Interviewer: The target is a zinc ribbon domain-containing protein from Methanosphaera sp.: MNICQSCSIPLYDKYKGTNKDASLSNEYCKYCYENGEFKEDRTLEEEIEHLIPMYIDDRDISEEEARVELRKILSPLKRWSKN

The starting binder is a nanobody, numbered sequentially along its chain: QVQLVESGGGPVEAGGSLRLSCAASGRTSDDIFMAWFRQAPGKEREFLSVLFGDEPPLSIADSVKGRFTMSRDPAKITVYLQMNGLKPEDTAVYYCAARRTRIYSGINDASEYGDWGQGTQVTVSS

Predicted starting complex, target first:
Amino acid sequence: MNICQSCSIPLYDKYKGTNKDASLSNEYCKYCYENGEFKEDRTLEEEIEHLIPMYIDDRDISEEEARVELRKILSPLKRWSKN
Amino acid sequence: QVQLVESGGGPVEAGGSLRLSCAASGRTSDDIFMAWFRQAPGKEREFLSVLFGDEPPLSIADSVKGRFTMSRDPAKITVYLQMNGLKPEDTAVYYCAARRTRIYSGINDASEYGDWGQGTQVTVSS
């Protein structure tokens, strides 16, 4: 299963974002990426903080535990990893 | 929160078939993970199958592979579990679960799901 390299959702065709030439992105989803640009210019830390409220709705864990888990999930993705 | 209602359980003879349904209600996106779990007496909750949105199932547990098939109604947030070739060891309470987080990680783990139905009993006699 291909996943969004920014937010880790399943990257089915209907969820793919768009490149500058309007073709579908094979790396980023429509919630993150449009017209060849990320919709939000965030650091990894800011993205983690943005996701915490929804993440803990599904889990019985603290915000600090959620932060640790989200960093483990997101930090390896292409958007957030350094070359 | 998503409210989930399972139906379709009941007694069945070994070798028989059942189709479980889980209707989701409340204000929710169509783009969520929905999963089936079961819990036999004295055992921990066991993952069975999961899908995202209206896409085909992402995985199915080895213990039921080839016998159970998860699917979704493309017009509404209702998922199904078609159970064929039922065995006495399939006797359990079957649960539907949903999570709003779209992250493709931990989707087989019951602790990742925030919304649960009350369950429907399946009893397979020999």

Where do they meet?

Designer: The binder's CDR1 and CDR2 face the target's Pro10, Tyr12, Lys14 and Tyr15. CDR3 reaches from the target's N-terminal loops to helical Met54, Tyr55 and Ile73 and the charged loop of Asp57, Asp58 and Arg59. All structures and outcomes here are computed, not measured. Each step mutates the best binder so far, the template.

Interviewer: Is binding better after Glu55 to Val, Pro56 to Ser and Thr101 to Ser?

Designer: No, it's predicted to be worse. In CDR3, Ser101 lacks threonine's side-chain hydrogen bonds to the target's Asp58 and Met54 backbone. That may outweigh Ser56's new backbone bond to the target's Tyr12, which Val55 still touches.

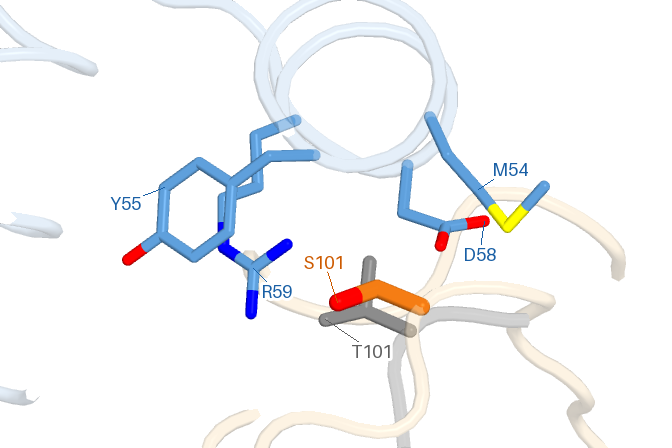
Thr101 to Ser near the target's Met54 and Asp58, with the old side chain gray, the new orange and the target blue. Here and below, any dashes link polar atoms that lie close in one sampled model; the discussion ignores those that don't recur across predictions.

Interviewer: With Ile103 to Trp and Tyr113 to Glu, is the binder stronger or weaker?

Designer: Much weaker, by prediction, with no reliable pose. Tryptophan may crowd Ile103's niche among the target's Ser8, Tyr55 and Ile73, while Glu113 could repel the target's Asp58.

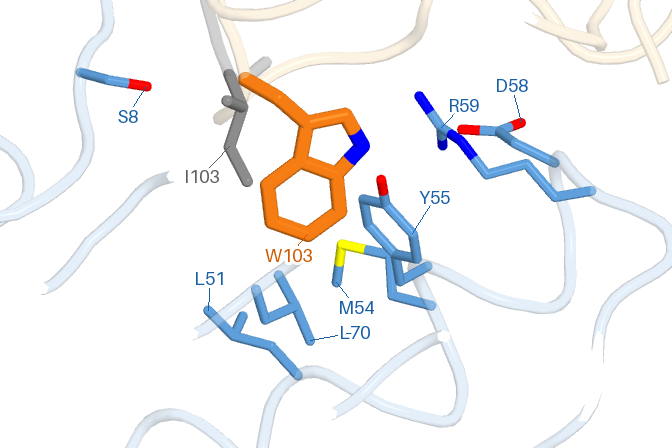
Ile103 to Trp near the target's Ser8, Tyr55 and Leu70.

Interviewer: Would Thr101 to Ile and Arg102 to Lys make it bind any differently?

Designer: Yes, more weakly in the model. Ile101 rests against the target's Met54, Tyr55 and Asp58, but its side chain cannot hydrogen-bond. Lys102 keeps the target's Ile9 and loses Tyr31, perhaps missing arginine's flat tip.

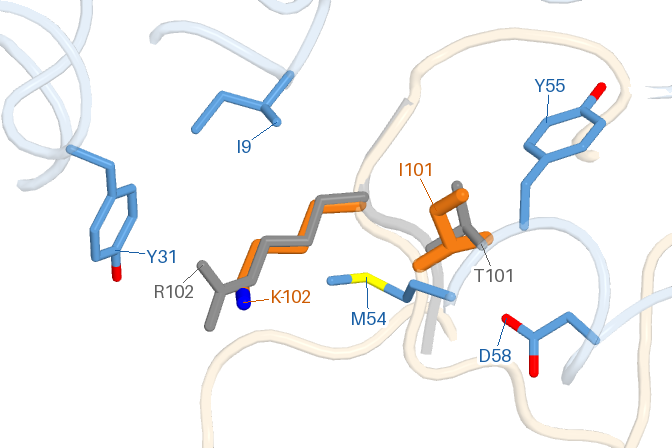
Thr101 to Ile and Arg102 to Lys near the target's Tyr31 and Asp58.

Interviewer: How would Thr101 to Asn and Ser111 to Asp change engagement?

Designer: They're predicted to strengthen it, and this becomes the template. Asn101's amide keeps hydrogen bonding to the target's Asp58 while lying against Met54 and Tyr55. Asp111 retains the backbone bond to the target's Arg59, whose positive charge may suit it. Either mutation could be responsible.

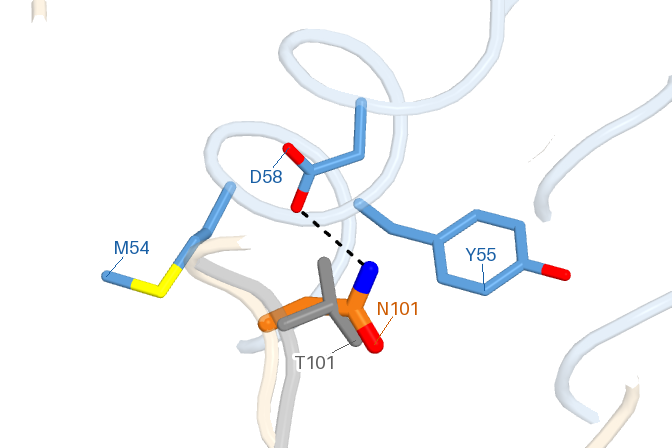
Thr101 to Asn near the target's Met54, Tyr55 and Asp58.

Interviewer: Rank Asp31 to Tyr with Glu55 to Ser against the template.

Designer: The template is predicted to bind far more strongly. In CDR1, Asp31 touches the target's Tyr15 and hydrogen-bonds to its Tyr31; the bulkier replacement merely leans on the latter. Ser55 still meets the target's Tyr12, but the binder's Tyr104 loses its backbone bond to the target's Ser8, suggesting a wider shift.

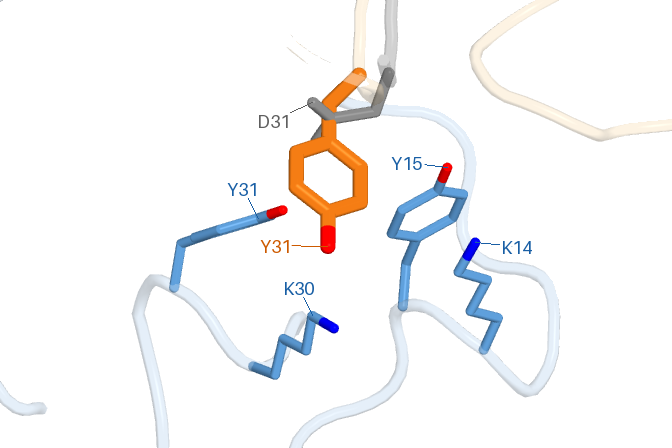
Asp31 to Tyr near the target's Tyr15 and Tyr31.

Interviewer: Is binding better after Asn101 to Pro and Arg102 to Gly?

Designer: No, the prediction is far worse, without a trustworthy pose. Proline has no backbone NH or polar side chain to offer the target's Asp58, and glycine cannot cover its Ile9 and Tyr31. Both losses plausibly matter.

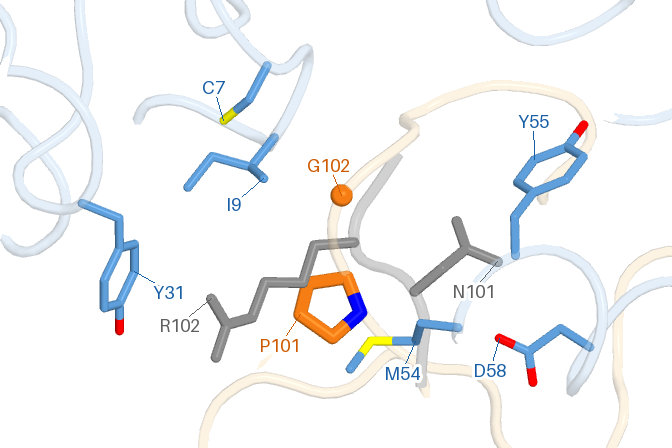
Asn101 to Pro and Arg102 to Gly, overlaid on the template's pose, near the target's Tyr31 and Asp58.

Interviewer: Stronger or weaker with Phe52 to Tyr, Asp54 to Glu and Arg99 to Ala?

Designer: Much weaker, as modelled, and the placement is uncertain. The mutations disturb Phe52's fit against the target's Pro10, Tyr12 and Tyr15, Asp54's salt bridge to its Lys14, and Arg99's contact with its Asp58. Their effects can't be separated.

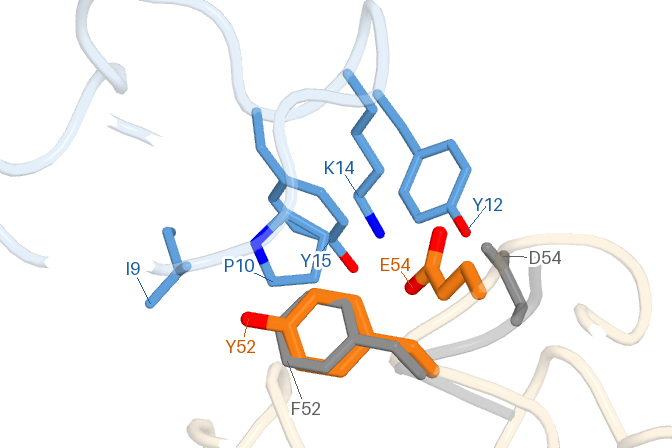
Phe52 to Tyr and Asp54 to Glu near the target's Tyr12 and Lys14.

Interviewer: Would Ala98 to Trp and Tyr104 to Glu alter binding?

Designer: Yes, it's expected to be far weaker. Glu104 keeps the backbone bond to the target's Ser8 but loses Met1, and puts charge against nonpolar Ile3 and Pro10. Trp98, like alanine, only grazes the target's Asp58, though its bulk might strain CDR3.

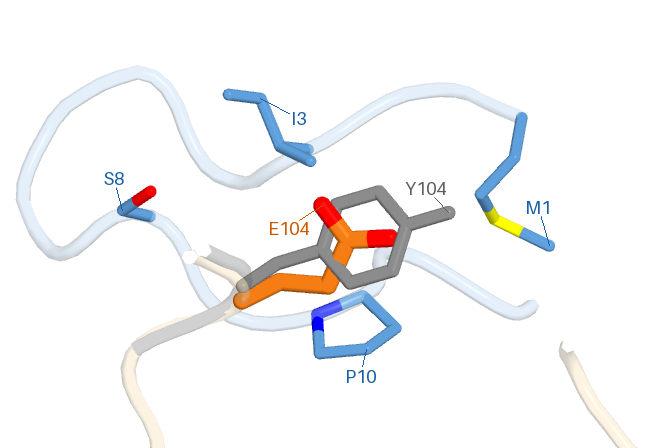
Tyr104 to Glu near the target's Met1, Ile3 and Pro10.

Interviewer: How would Ser105 to Ala and Asp111 to Tyr change engagement?

Designer: They leave predicted engagement about the same, so the template stays. Ala105 touches the target's Ile73 as serine does. Tyr111 trades a backbone bond to the target's Arg59 for packing against it, apparently an even exchange.

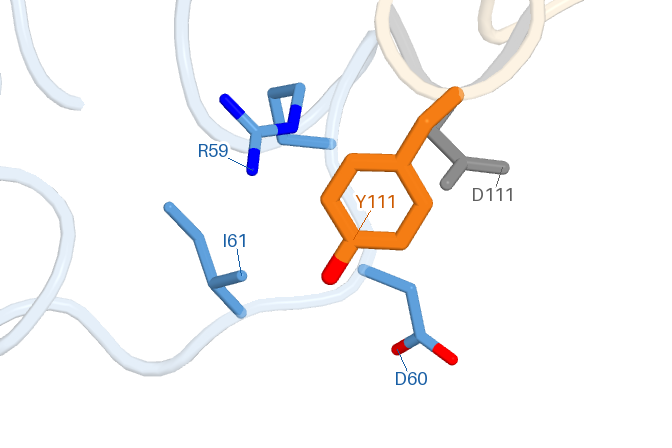
Asp111 to Tyr near the target's Arg59.

Interviewer: Which ranks higher, Phe52 to Ile with Glu112 to Gln, or the template?

Designer: The variant is predicted stronger and becomes the template. Gln112 replaces a salt bridge to the target's Arg59 with a hydrogen bond, and may help by removing negative charge beside its Glu69. Ile52 keeps only the target's Tyr12, while the binder's Asp31 gains a salt bridge to the target's Lys14.

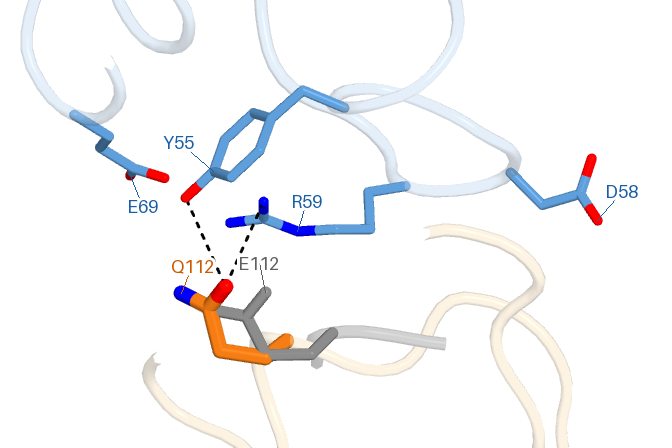
Glu112 to Gln near the target's Arg59 and Glu69.

Interviewer: Is binding better after Tyr104 to Ala and Tyr113 to Phe?

Designer: No, it's computed to be far worse. Ala104 retains the target's Ser8 and Pro10 but cannot reach Met1 or Ile3. Position 113 hardly meets the target either way, so the lost ring at 104 is the likelier cause.

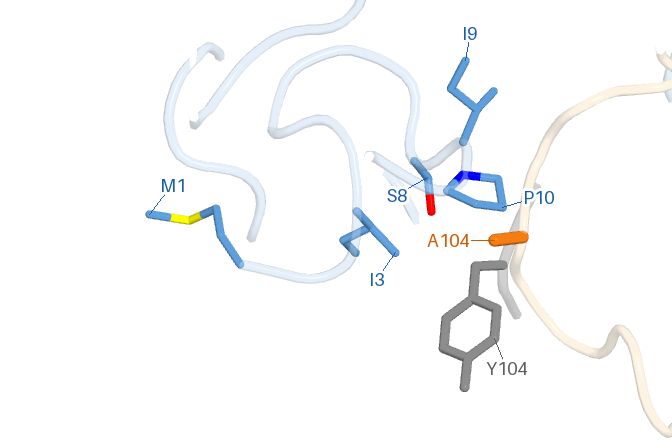
Tyr104 to Ala near the target's Met1, Ile3 and Pro10.

Interviewer: Stronger or weaker with Tyr104 to Ile and Asp115 to Glu?

Designer: Weaker, by prediction. Ile104 covers the target's Ile3 and Pro10 but misses Met1, suggesting that hydrophobicity needs reach here too. Glu115 still holds negative charge beside the target's Asp58.

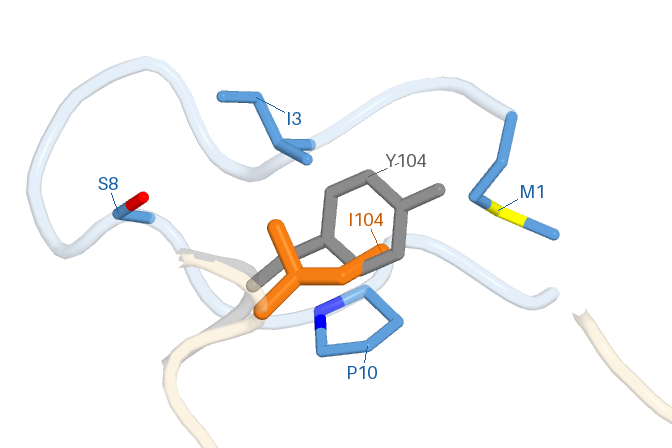
Tyr104 to Ile near the target's Met1, Ile3 and Pro10.

Interviewer: Would Asp31 to Ile and Arg99 to His make a difference?

Designer: Yes, modelled binding is much weaker, with no dependable pose. Isoleucine cannot reproduce Asp31's salt bridge to the target's Lys14 or hydrogen bond to its Tyr15. Arg99 only brushes the target's Asp57, but its charge may also count near that acidic loop.

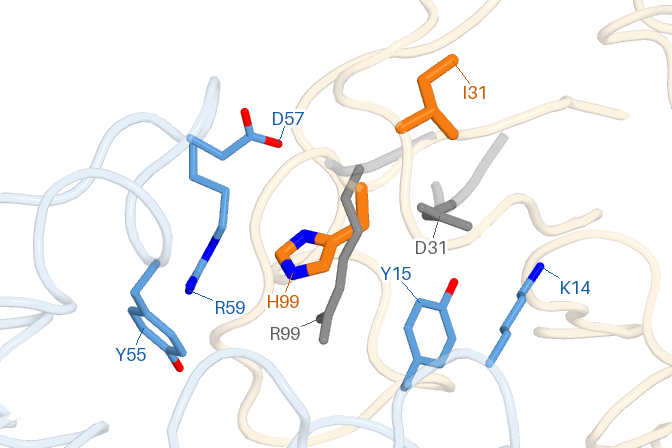
Asp31 to Ile and Arg99 to His, overlaid on the template's pose, near the target's Lys14, Tyr15 and Asp57.

Interviewer: How would Arg102 to Leu and Ile103 to Tyr change engagement?

Designer: They're predicted to weaken it greatly. Leu102 loses the target's Tyr31. Tyr103 reaches the target's Cys7, Leu51 and Leu70 but leaves Met54, and the binder's Arg100 loses its backbone bond to the target's Asp57. The larger ring may displace the loop.

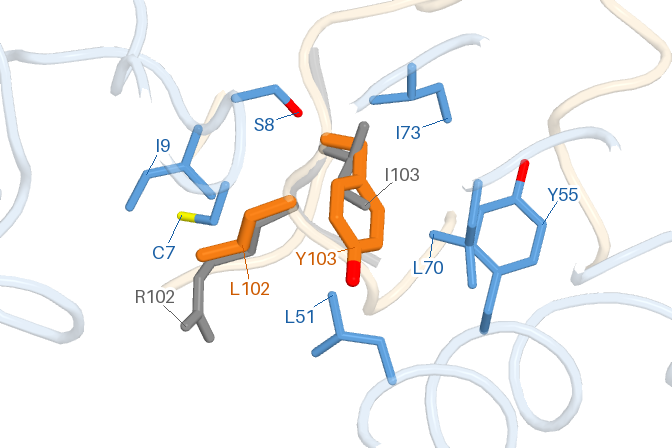
Arg102 to Leu and Ile103 to Tyr near the target's Ile9, Leu51 and Leu70.

Interviewer: Rank Asn101 to Pro, Asp109 to Glu and Asp111 to Ser against the template.

Designer: The template is predicted far stronger; the variant has no convincing pose. Proline is the main suspect, removing Asn101's current hydrogen bond to the target's Tyr55 backbone and constraining the loop. Asp109 has no lasting target contact, and Ser111 bonds to the target's Arg59 in the starting design.

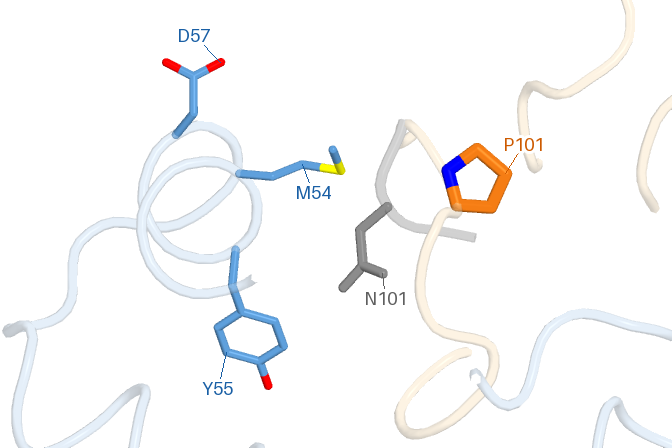
Asn101 to Pro near the target's Met54 and Tyr55.

Interviewer: Is binding better after Phe33 to Val, Asp54 to His and Asn108 to Tyr?

Designer: Better, yes, by prediction, making this the template. No new side chain steadily touches the target, and Phe33's contact with its Pro10 and Asp54's salt bridge to its Lys14 disappear. The binder's Ile52, Leu58 and Ile103 pick up the target's Pro10, Met1 and Ser8 respectively. That suggests resettling, but doesn't fully explain the gain.

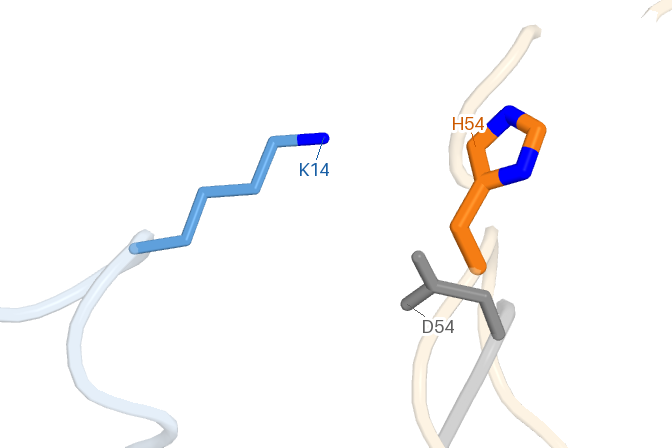
Asp54 to His near the target's Lys14.

Interviewer: Stronger or weaker with Gly53 to Ser and Gln112 to Glu?

Designer: Much weaker in the model, with no credible placement. Glu112 restores charge near the target's Glu69, yet earlier templates dock with it. Gly53 has no steady target contact, so serine might instead distort CDR2.

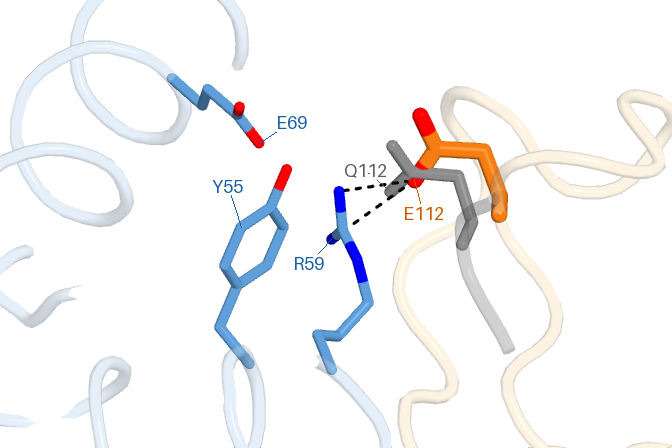
Gln112 to Glu near the target's Arg59 and Glu69.

Interviewer: Would Leu58 to Ile and Asn101 to Gly make it bind differently?

Designer: Yes, far more weakly by prediction, with the pose unresolved. Glycine removes the side chain lying against the target's Met54 and Tyr55 and may loosen CDR3. Isoleucine's different branching could also upset Leu58's contact with the target's Met1.

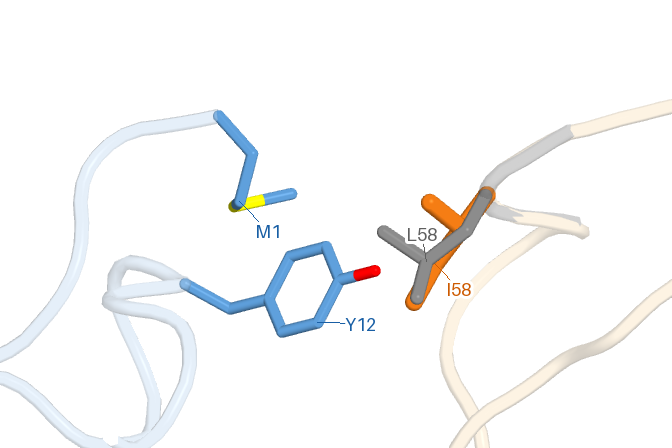
Leu58 to Ile, overlaid on the template's pose, near the target's Met1 and Tyr12.

Interviewer: How would Asn101 to Met and Arg102 to Ile change engagement?

Designer: They weaken predicted engagement greatly. Met101 reaches the target's Leu51 and makes a backbone bond to Asp58, but loses the bond to Tyr55's backbone. Ile102 gains the target's Tyr15 and gives up packing and hydrogen bonding with Tyr31. Nonpolar contact seems a poor substitute here.

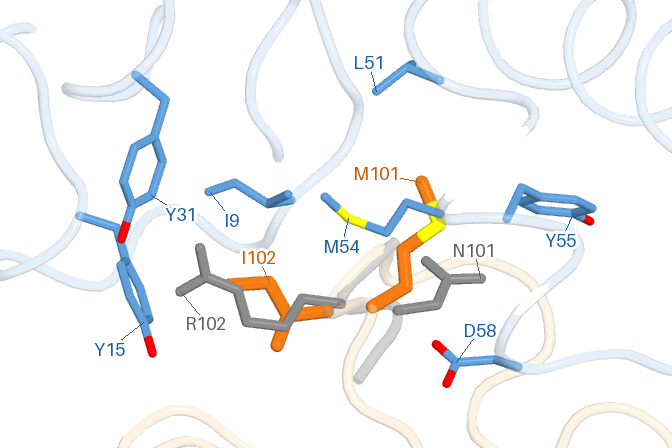
Asn101 to Met and Arg102 to Ile near the target's Tyr31 and Tyr55.

Interviewer: Which design is best overall?

Designer: The one carrying Phe33 to Val, Phe52 to Ile, Asp54 to His, Thr101 to Asn, Asn108 to Tyr, Ser111 to Asp and Glu112 to Gln. It's predicted to bind far better than the start, with a confidently modelled interface: QVQLVESGGGPVEAGGSLRLSCAASGRTSDDIVMAWFRQAPGKEREFLSVLIGHEPPLSIADSVKGRFTMSRDPAKITVYLQMNGLKPEDTAVYYCAARRNRIYSGIYDADQYGDWGQGTQVTVSS

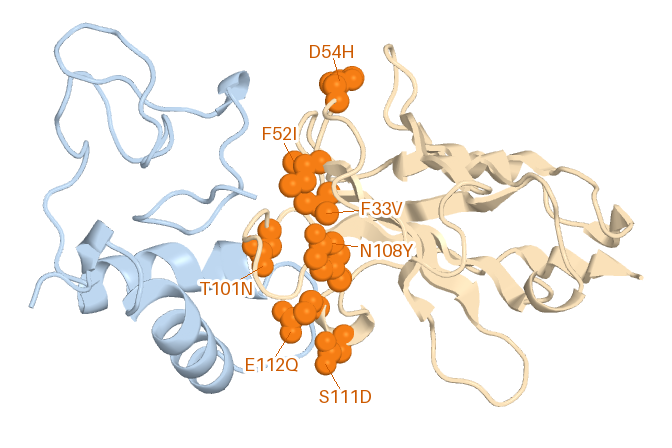
The final complex, target pale blue and binder pale orange, with side chains differing from the start as orange spheres.

Interviewer: What does this target want from a binder?

Designer: Mutations came in groups, so individual preferences are inferences. The predictions favor an interface carried by the binder's positions 101 to 104: a compact, hydrogen-bonding Asn101 beside the target's Met54 and Tyr55; a long Arg102 spanning its Ile9 and Tyr31; a medium-sized, hydrophobic Ile103 between its Tyr55 and Ile73; and an aromatic Tyr104 covering its Met1, Ile3 and Pro10.

Around these, they favor the binder's acidic Asp31 facing the target's Lys14 and Tyr15, and neutral, polar Gln112 near the target's Arg59 and Glu69. Binder positions 105 and 111 look more tolerant. The predictions argue against proline, glycine or hydrophobic replacements at 101, shorter side chains at 102, large rings at 103, and giving up either the ring at 104 or the acid at 31.